Side-chain recognition between a nanobody and a DUF4198 protein

The target, a DUF4198 domain-containing protein from Gimesia: MVDESQSVEITGVVKLDGKPLTDAQVSFLPADGDALVGTAMTMTDSQGKYTVAVNAPREYKVNVDRMMNGGPNPKLKEYQGEETPLKADVSDANKSFDFDLKSAQ

The starting nanobody: QVQLVESGGGLVQAGGSLRLSCAASGNIPSDAAMGWYRQTPGSQRELVATILVRGGRLAGNTNYVDSVKGRFTISGDNAKNTVYLQMSSLKPEDTAVYYCNLFGVEAPTLKPYYYWGQGTQVTVSS

Computed backbone of the complex, before any changes:
């Protein structure tokens, strides 16, 4: 049984309110709910850049958080949970995903 | 549900070395980021280093803040569910309380969560 999906390295830049979002957690959760594919996680660097390997081709819901006071950052609450608007439709042709985020009021 | 216990902190002279340990127990998720943060009085906790947990293993990618690259190494021992921070070429600026951390995202809700240890003091004298 050959699985046509494969591990693909993706990259991108995360910004918050126009500035690189450093030291942030970026999580990729399979949108189709396949139990054999887990959440892939990575961190942004000092320039807001991340690199992570994910199973592909596959669509992901994306969570972004930047710890505040030891917990989830309230400025990023729109990007936390099931209602996140962030998606990554990963394929051989689509391996770069930038996220330009706005602080919650 | 996850308990993190740090050890290995202490007083060391500049240029010296310390190894911090963080033992994890409880319901450790198969996908997470584990690592170390540090804090000085009057500041928020800042990232030091992370190692990814993938498929339940501490063999994922590592990440370091620029100020510690080349001096600190994060690693894991899957048999002991333990993460290490090997600190070398220590500077007075490295003085802080070091906290072990686990970050995860609950599926399918995508709610982020953090677990923290109690912290271990590292003091680097000149």
């Amino acid at each position: 049984m050959v699985d046509e999906s494969q591990s693909v390295e993706i990259t991108g830049v995360v910004k918050l309110d126009g500035k690189p979002l450093t030291d942030a957690q970026v999580s990729f959760l399979p949108a189709d709910g396949d139990a054999l594919v887990g959440t892939a996680m990575t961190m942004t660097d000092s320039q807001g850049k991340y690199t992570v390997a994910v199973n592909a081709p596959r669509e992901y819901k994306v969570n972004v958080d930047r710890m505040m006071n030891g917990g989830p950052n309230p400025k990023l609450k729109e990007y936390q949970g099931e209602e996140t608007p962030l998606k990554a439709d990963v394929s051989d042709a689509n391996k770069s995903f930038d996220f330009d985020l706005k602080s919650a009021q | 549900q996850v308990q993190l216990v740090e050890s290995g902190g202490g007083l060391v002279q500049a240029g010296g070395s310390l190894r911090l340990s963080c033992a994890a127990s409880g319901n450790i998720p198969s996908d997470a980021a584990m690592g170390w943060y540090r804090q000085t009085p009057g500041s928020q906790r800042e990232l030091v280093a992370t190692i990814l947990v993938r498929g339940g293993r501490l063999a994922g990618n590592t990440n370091y803040v620029d100020s510690v690259k080349g001096r600190f190494t994060i690693s894991g021992d899957n048999a002991k569910n333990t993460v290490y921070l090997q600190m070398s070429s220590l500077k007075p600026e490295d003085t802080a309380v070091y906290y072990c951390n686990l970050f995860g995202v609950e599926a399918p809700t995508l709610k982020p969560y953090y677990y923290w240890g109690q912290g271990t003091q590292v003091t680097v004298s000149s």

The site spanned target strands bearing Gln25, Leu29, Met41, Met43 and Asp65, and loops that included Met67 to Pro72 and Gln80 to Glu82. Numbering was sequential along each chain and followed no antibody scheme. All structures and outcomes came from computation, and none from experiment. Each variant was built from and compared with the reference, the best design so far. Below, mutated residues belong to the binder, and the residues they touch to the target.

1. Alanine 32 to leucine in CDR1 was combined with tyrosine 114 to valine in CDR3. Ala32 had grazed Met41, while Tyr114 had hydrogen-bonded to Gln25 and Asp65 and rested against Met67, Gly71 and Pro72. The pair left the predicted hold far looser than the reference's. Leu32 found no steady partner and Val114 kept only Met67, but their effects could not be separated.

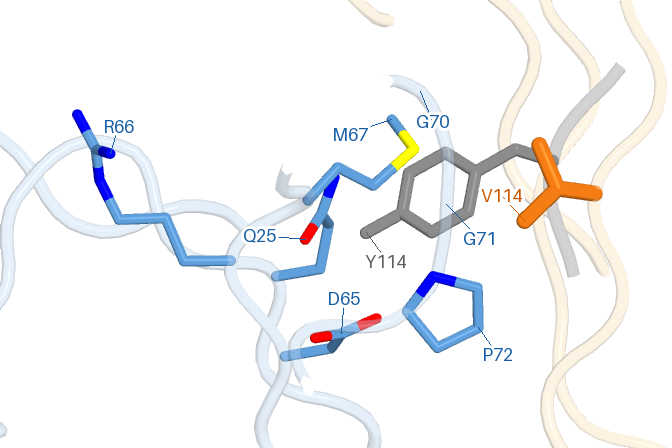
Tyrosine 114 to valine near target Gln25, Asp65 and Met67, with the old side chain gray, the new one orange and target residues blue. Each close-up shows one of several predicted models, with close polar atoms joined by dashes; only those that persist from model to model count as bonds in the text.

2. The mutations were proline 29 to tyrosine, alanine 32 to proline, glutamate 106 to aspartate and leucine 110 to phenylalanine. Pro29 and Glu106 had lacked steady contacts, and Ala32 had grazed Met41. Leu110, in CDR3, had touched Leu29, Lys61 and Gly81, with backbone hydrogen bonds to Asn63 and Gly81. By the model's reckoning, the variant bound more weakly. Phe110 kept those contacts and added Glu82, and the other positions gained none, leaving the decline unexplained.

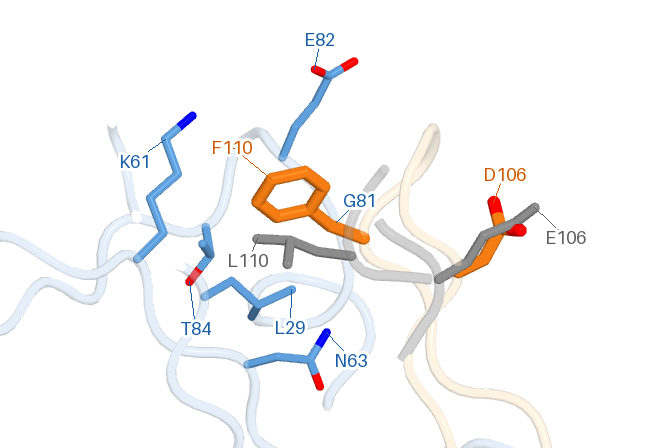
Leucine 110 to phenylalanine and glutamate 106 to aspartate, with target Leu29, Lys61 and Glu82.

3. Tyrosine 114 to valine was tried alone, replacing the side chain that bridged Gln25, Asp65 and the Met67 loop. It was predicted to reduce affinity. Val114 retained only Met67, although binder Phe103 gained Asp65 and Met67. The steeper fall in trial 1 suggested that Leu32 had added a penalty there.

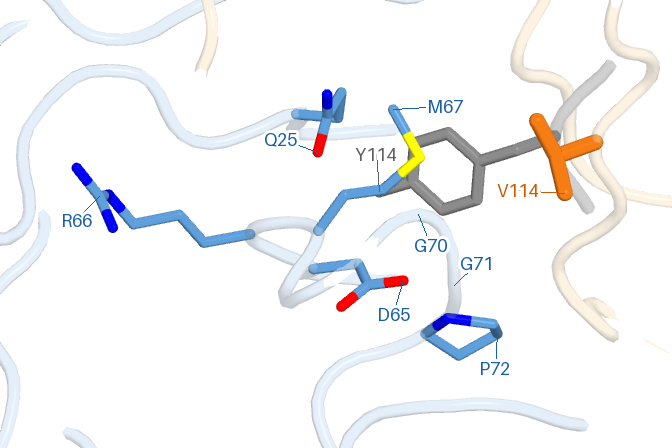
Tyrosine 114 to valine, with target Gln25, Asp65, Met67 and Pro72.

4. Aspartate 31 to arginine altered a CDR1 residue that lay against Thr39. Computed affinity stood far below that of the reference. Arg31 added hydrogen bonds to the backbone of Val37 and Thr39, but binder Asp66 lost its bond to Ser46, and Leu110 its bond to Asn63. The long, positive side chain may have disturbed the wider fit.

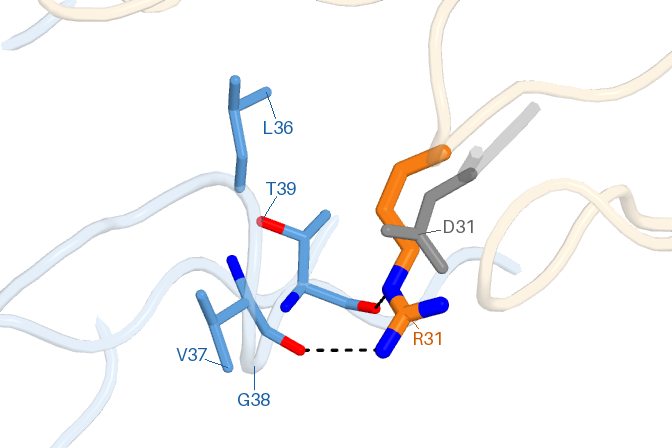
Aspartate 31 to arginine, with target Leu36 to Thr39.

5. Aspartate 31 to glycine removed the side chain beside Thr39. The modelled hold remained about as it was, and the reference was kept. Gly31 merely brushed Met41, so the Thr39 contact and the negative charge both appeared dispensable. Binder Leu110 again lost its bond to Asn63, so that loss alone could hardly explain trial 4.

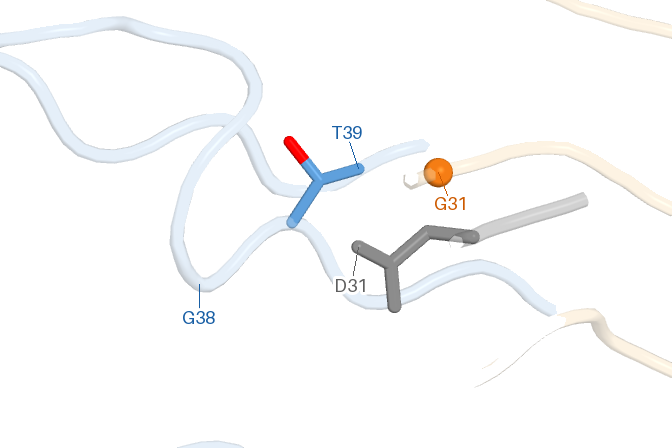
Aspartate 31 to glycine, with target Gly38 and Thr39.

6. Tyrosine 114 to glutamate replaced the partner of Gln25 and Asp65 with an acid. The model judged this a far weaker binder. Glu114 touched Met67 and bonded to the Gly71 backbone, but lost both of those partners, and binder Trp116 released Gly70. Repulsion from the likewise negative Asp65 was a plausible cause.

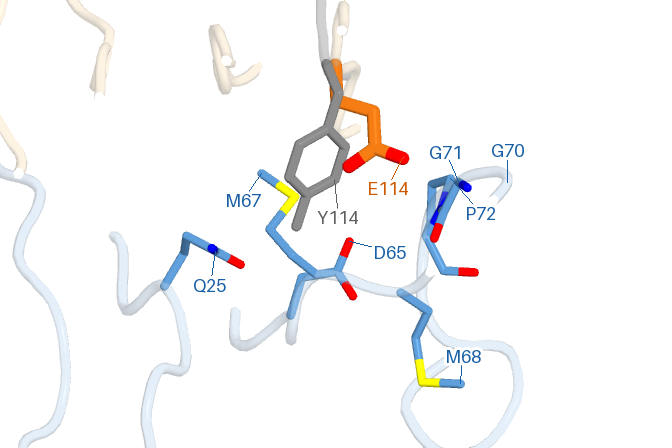
Tyrosine 114 to glutamate, with target Asp65, Met67 and Gly71.

7. Tyrosine 114 to phenylalanine removed only the hydroxyl that bonded to Gln25 and Asp65. The change was computed to reduce affinity. The ring still lay against Met67, Gly71 and Pro72, suggesting that a ring here profited from a polar tip facing those polar neighbors.

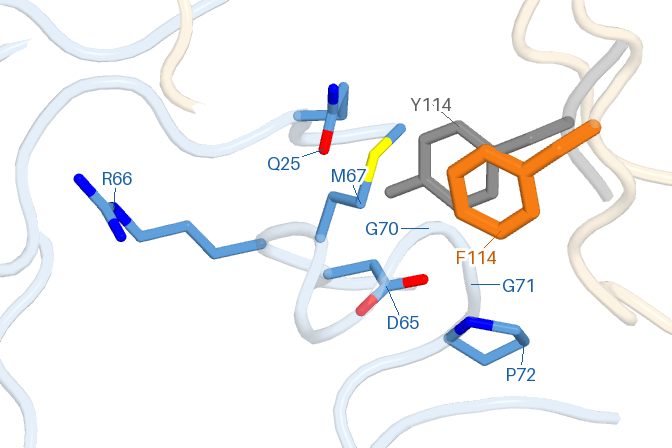
Tyrosine 114 to phenylalanine, with target Gln25, Asp65 and Pro72.

8. Alanine 32 to valine, arginine 54 to asparagine, leucine 110 to phenylalanine and tyrosine 114 to glycine came together. Ala32 had grazed Met41 and Arg54, in CDR2, had grazed Ala53; Leu110 had held the Gly81 region and Tyr114 the Met67 loop. Predicted affinity stood far below the reference's. The variant could not be placed reliably on the target, so no contact or single mutation could be blamed.

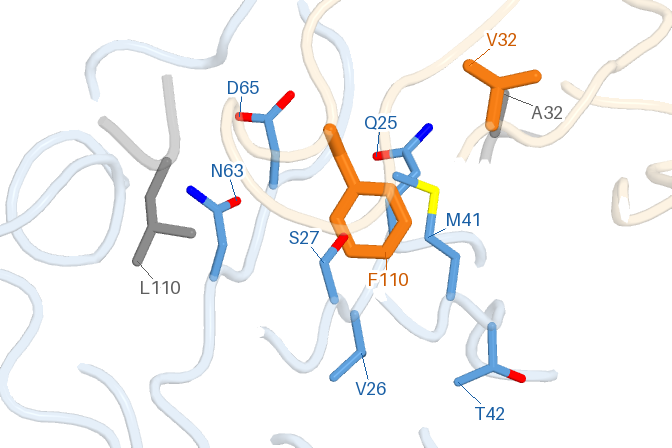
Leucine 110 to phenylalanine and alanine 32 to valine, overlaid on the earlier pose with target Gln25, Met41 and Asn63.

9. The mutations were leucine 52 to tryptophan, phenylalanine 103 to asparagine, leucine 110 to glutamate and tyrosine 114 to glycine. Leu52 had touched Met41, Phe103 both Gln25 and Met41, and the other two the Gly81 and Met67 loops. The predicted hold became far looser. No dependable binding arrangement emerged, perhaps because so much nonpolar CDR3 surface was removed at once.

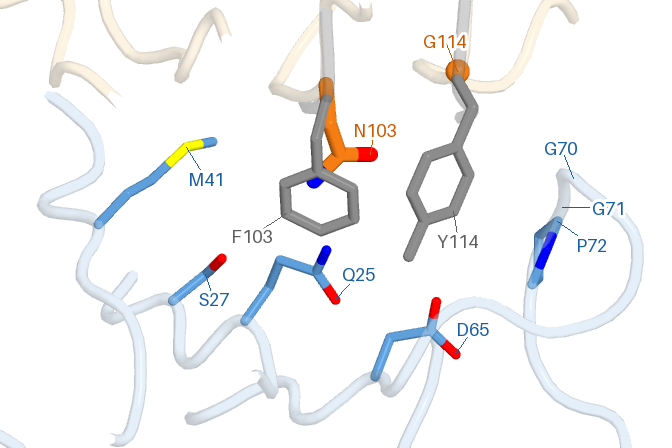
Tyrosine 114 to glycine and phenylalanine 103 to asparagine, overlaid on the earlier pose with target Gln25, Met41 and Asp65.

10. Tyrosine 114 to serine put a small polar residue in place of the ring spanning Gln25, Asp65 and the Met67 loop. By the model's reckoning, it bound about as well as the reference, which was retained. Ser114 only skimmed Met67, while binder Phe103 gained Asp65 and Met67. Valine had produced the same Phe103 contacts, so these did not explain the tolerance, but the tyrosine was evidently not indispensable.

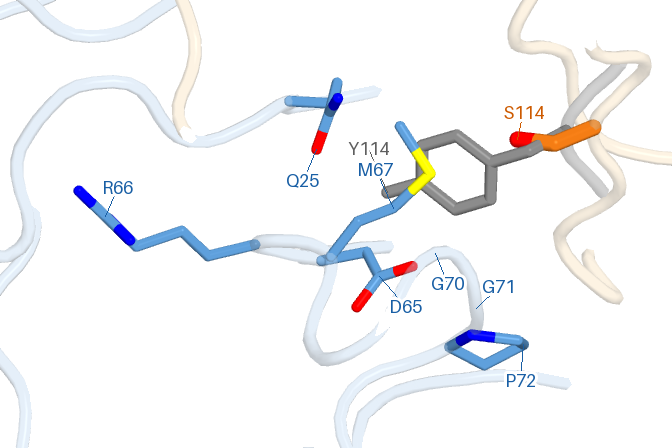
Tyrosine 114 to serine, with target Gln25, Asp65 and Met67.

11. Arginine 54 to lysine accompanied leucine 110 to phenylalanine. Arg54 had grazed Ala53, and Leu110 had touched Leu29, Lys61, Asn63 and Gly81. The pair was predicted to enhance affinity and gave the new reference. Lys54 had no steady partner; Phe110 lay against Leu29, Gly81 and Glu82 and kept the backbone bond to Gly81. The larger ring may have helped, but several contacts were lost, and neither mutation could be credited alone.

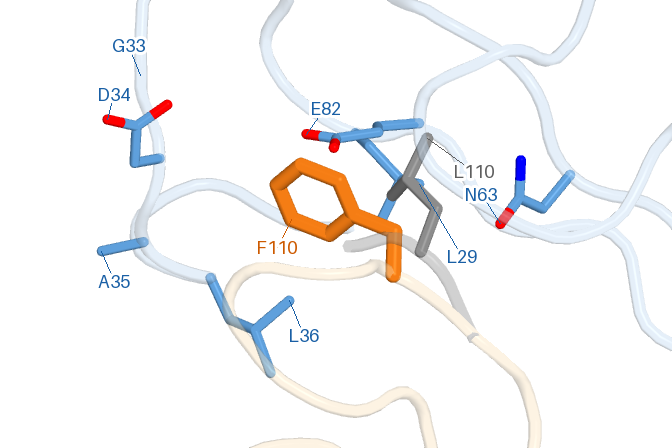
Leucine 110 to phenylalanine, with target Leu29, Asn63 and Glu82.

12. Alanine 33 to phenylalanine enlarged a CDR1 residue that scarcely reached Met41. Computed affinity rose above that of the reference, and the mutation was carried forward. Phe33 spread across Gln25, Met41, Thr42 and Met43. Flexible, nonpolar methionines accommodate aromatic rings well, and this ring probably covered surface that alanine had left open.

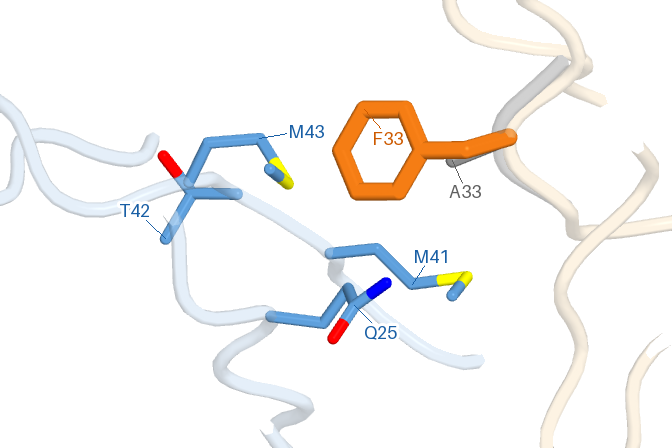
Alanine 33 to phenylalanine, with target Gln25 and Met41 to Met43.

13. Phenylalanine 33 to alanine and phenylalanine 110 to leucine restored two starting residues. The rings had covered the Met41 strand and the patch around Leu29 and Gly81, respectively. The modelled hold loosened. Ala33 only grazed Met41, while Leu110 regained its bond to Asn63 but lost Glu82. Given trial 12, removing Phe33 probably contributed.

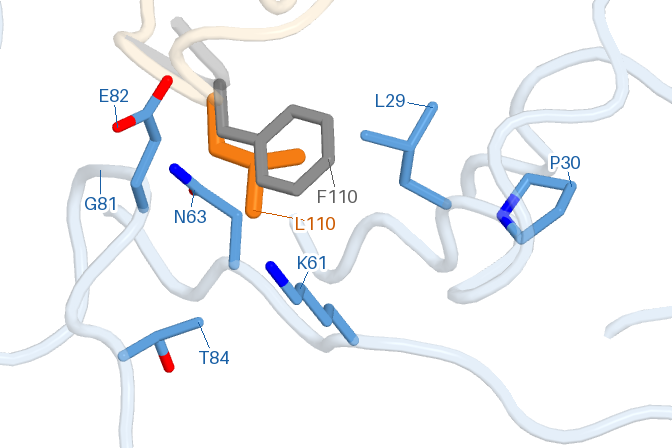
Phenylalanine 110 to leucine, with target Leu29, Lys61 and Asn63.

14. Tyrosine 114 to glutamate was tried in the current reference, where Tyr114 bonded to Gln25, Asp65 and the Met67 backbone. The model rated it a far weaker binder. Its placement on the target was uncertain, but the result agreed with trial 6 in suggesting that an acid was unwelcome near Asp65.

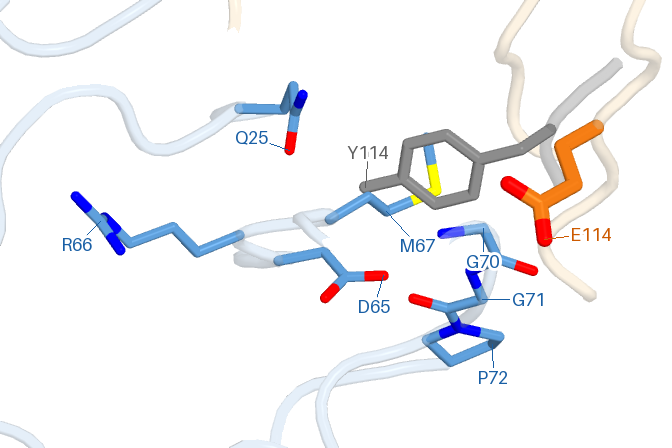
Tyrosine 114 to glutamate, with target Gln25, Asp65 and Met67.

15. Aspartate 31 to phenylalanine put a ring at the position touching Thr39. The predicted effect was a large reduction in affinity. Phe31 kept Thr39 and added Leu36, while binder Tyr114 stopped packing against Asp65. With arginine also costly and glycine tolerated, bulk seemed the likeliest problem.

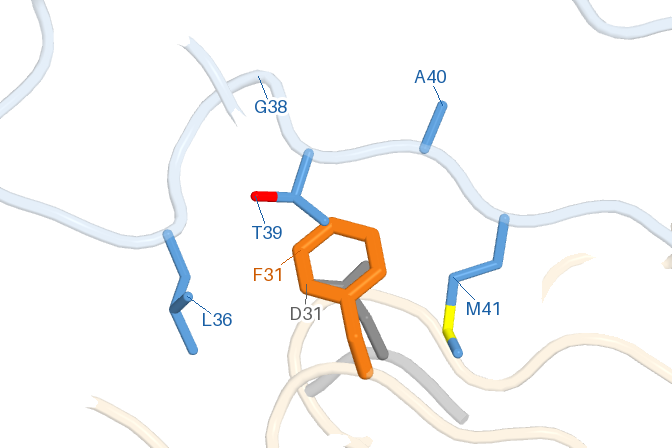
Aspartate 31 to phenylalanine, with target Leu36, Thr39 and Met41.

16. Leucine 52 to isoleucine changed a CDR2 residue that by now only brushed Met41. Modelled affinity stood below the reference's. Ile52 packed against Met41, but binder Phe103 lost Met41 and Asp65, and binder Pro112 lost Asp65. Branching closer to the backbone may have shifted the neighboring CDR3.

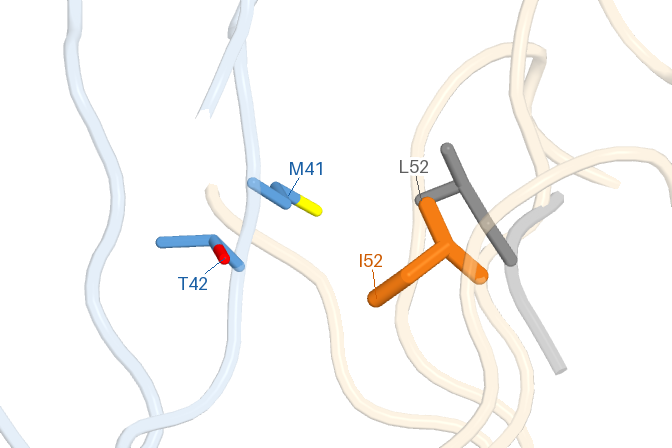
Leucine 52 to isoleucine, with target Met41 and Thr42.

17. Glycine 55 to tyrosine, glutamate 106 to aspartate, alanine 107 to leucine and phenylalanine 110 to histidine were combined. Only Phe110 had made steady contacts, with Leu29, Lys61, Gly81 and Glu82. The predicted hold tightened, and the variant became the reference. Tyr55 brushed Val37, Asp106 stayed free, Leu107 met Leu36, and His110 kept all but Lys61. The nonpolar pairing of the two leucines was a plausible contributor, although no mutation was isolated.

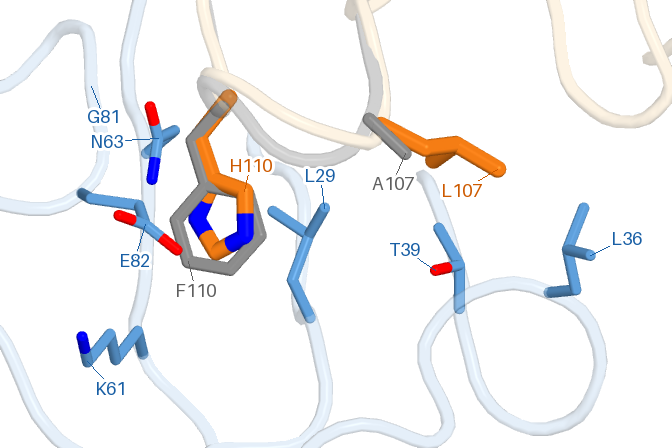
Phenylalanine 110 to histidine and alanine 107 to leucine, with target Leu29, Leu36 and Glu82.

This variant was the best overall, and was predicted to bind far better than the start, in a confidently modelled complex. It carried Phe33, Lys54, Tyr55, Asp106, Leu107 and His110, with Lys54 now hydrogen-bonded to the backbone of target Thr39.

The final sequence: QVQLVESGGGLVQAGGSLRLSCAASGNIPSDAFMGWYRQTPGSQRELVATILVKYGRLAGNTNYVDSVKGRFTISGDNAKNTVYLQMSSLKPEDTAVYYCNLFGVDLPTHKPYYYWGQGTQVTVSS

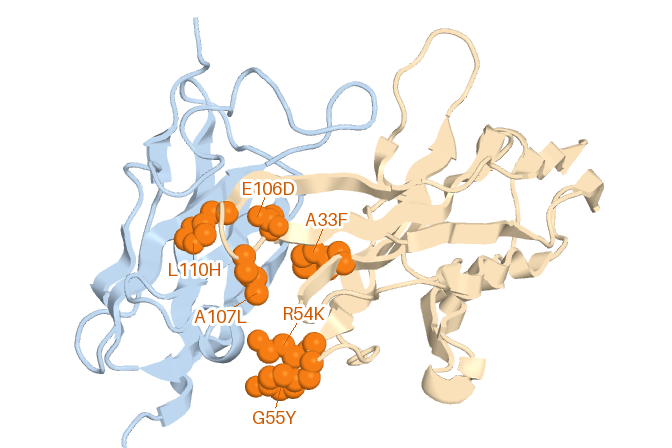
The final complex, with the target pale blue, the binder pale orange and side chains differing from the start as orange spheres.

The predictions favored an aromatic ring at binder position 33 over target Met41 and Met43, the only gain traced to a single mutation. They favored tyrosine at 114, bonding to target Gln25 and Asp65 beside the Met67 loop, although serine was tolerated. Binder Phe103 on Gln25 and Met41, and Trp116 on Met67 and Gly70, supplied further packing but were never tested singly. Position 110 accepted leucine, phenylalanine or histidine against target Leu29, each with a backbone bond to Gly81, and leucine at 107 facing target Leu36 was promising but unproven. The predictions disfavored bulky residues at 31, isoleucine at 52, valine or phenylalanine at 114, and especially glutamate there; every combination that replaced Ala32 also fared worse. Added contacts alone were a poor guide, since several variants gained them while losing predicted affinity.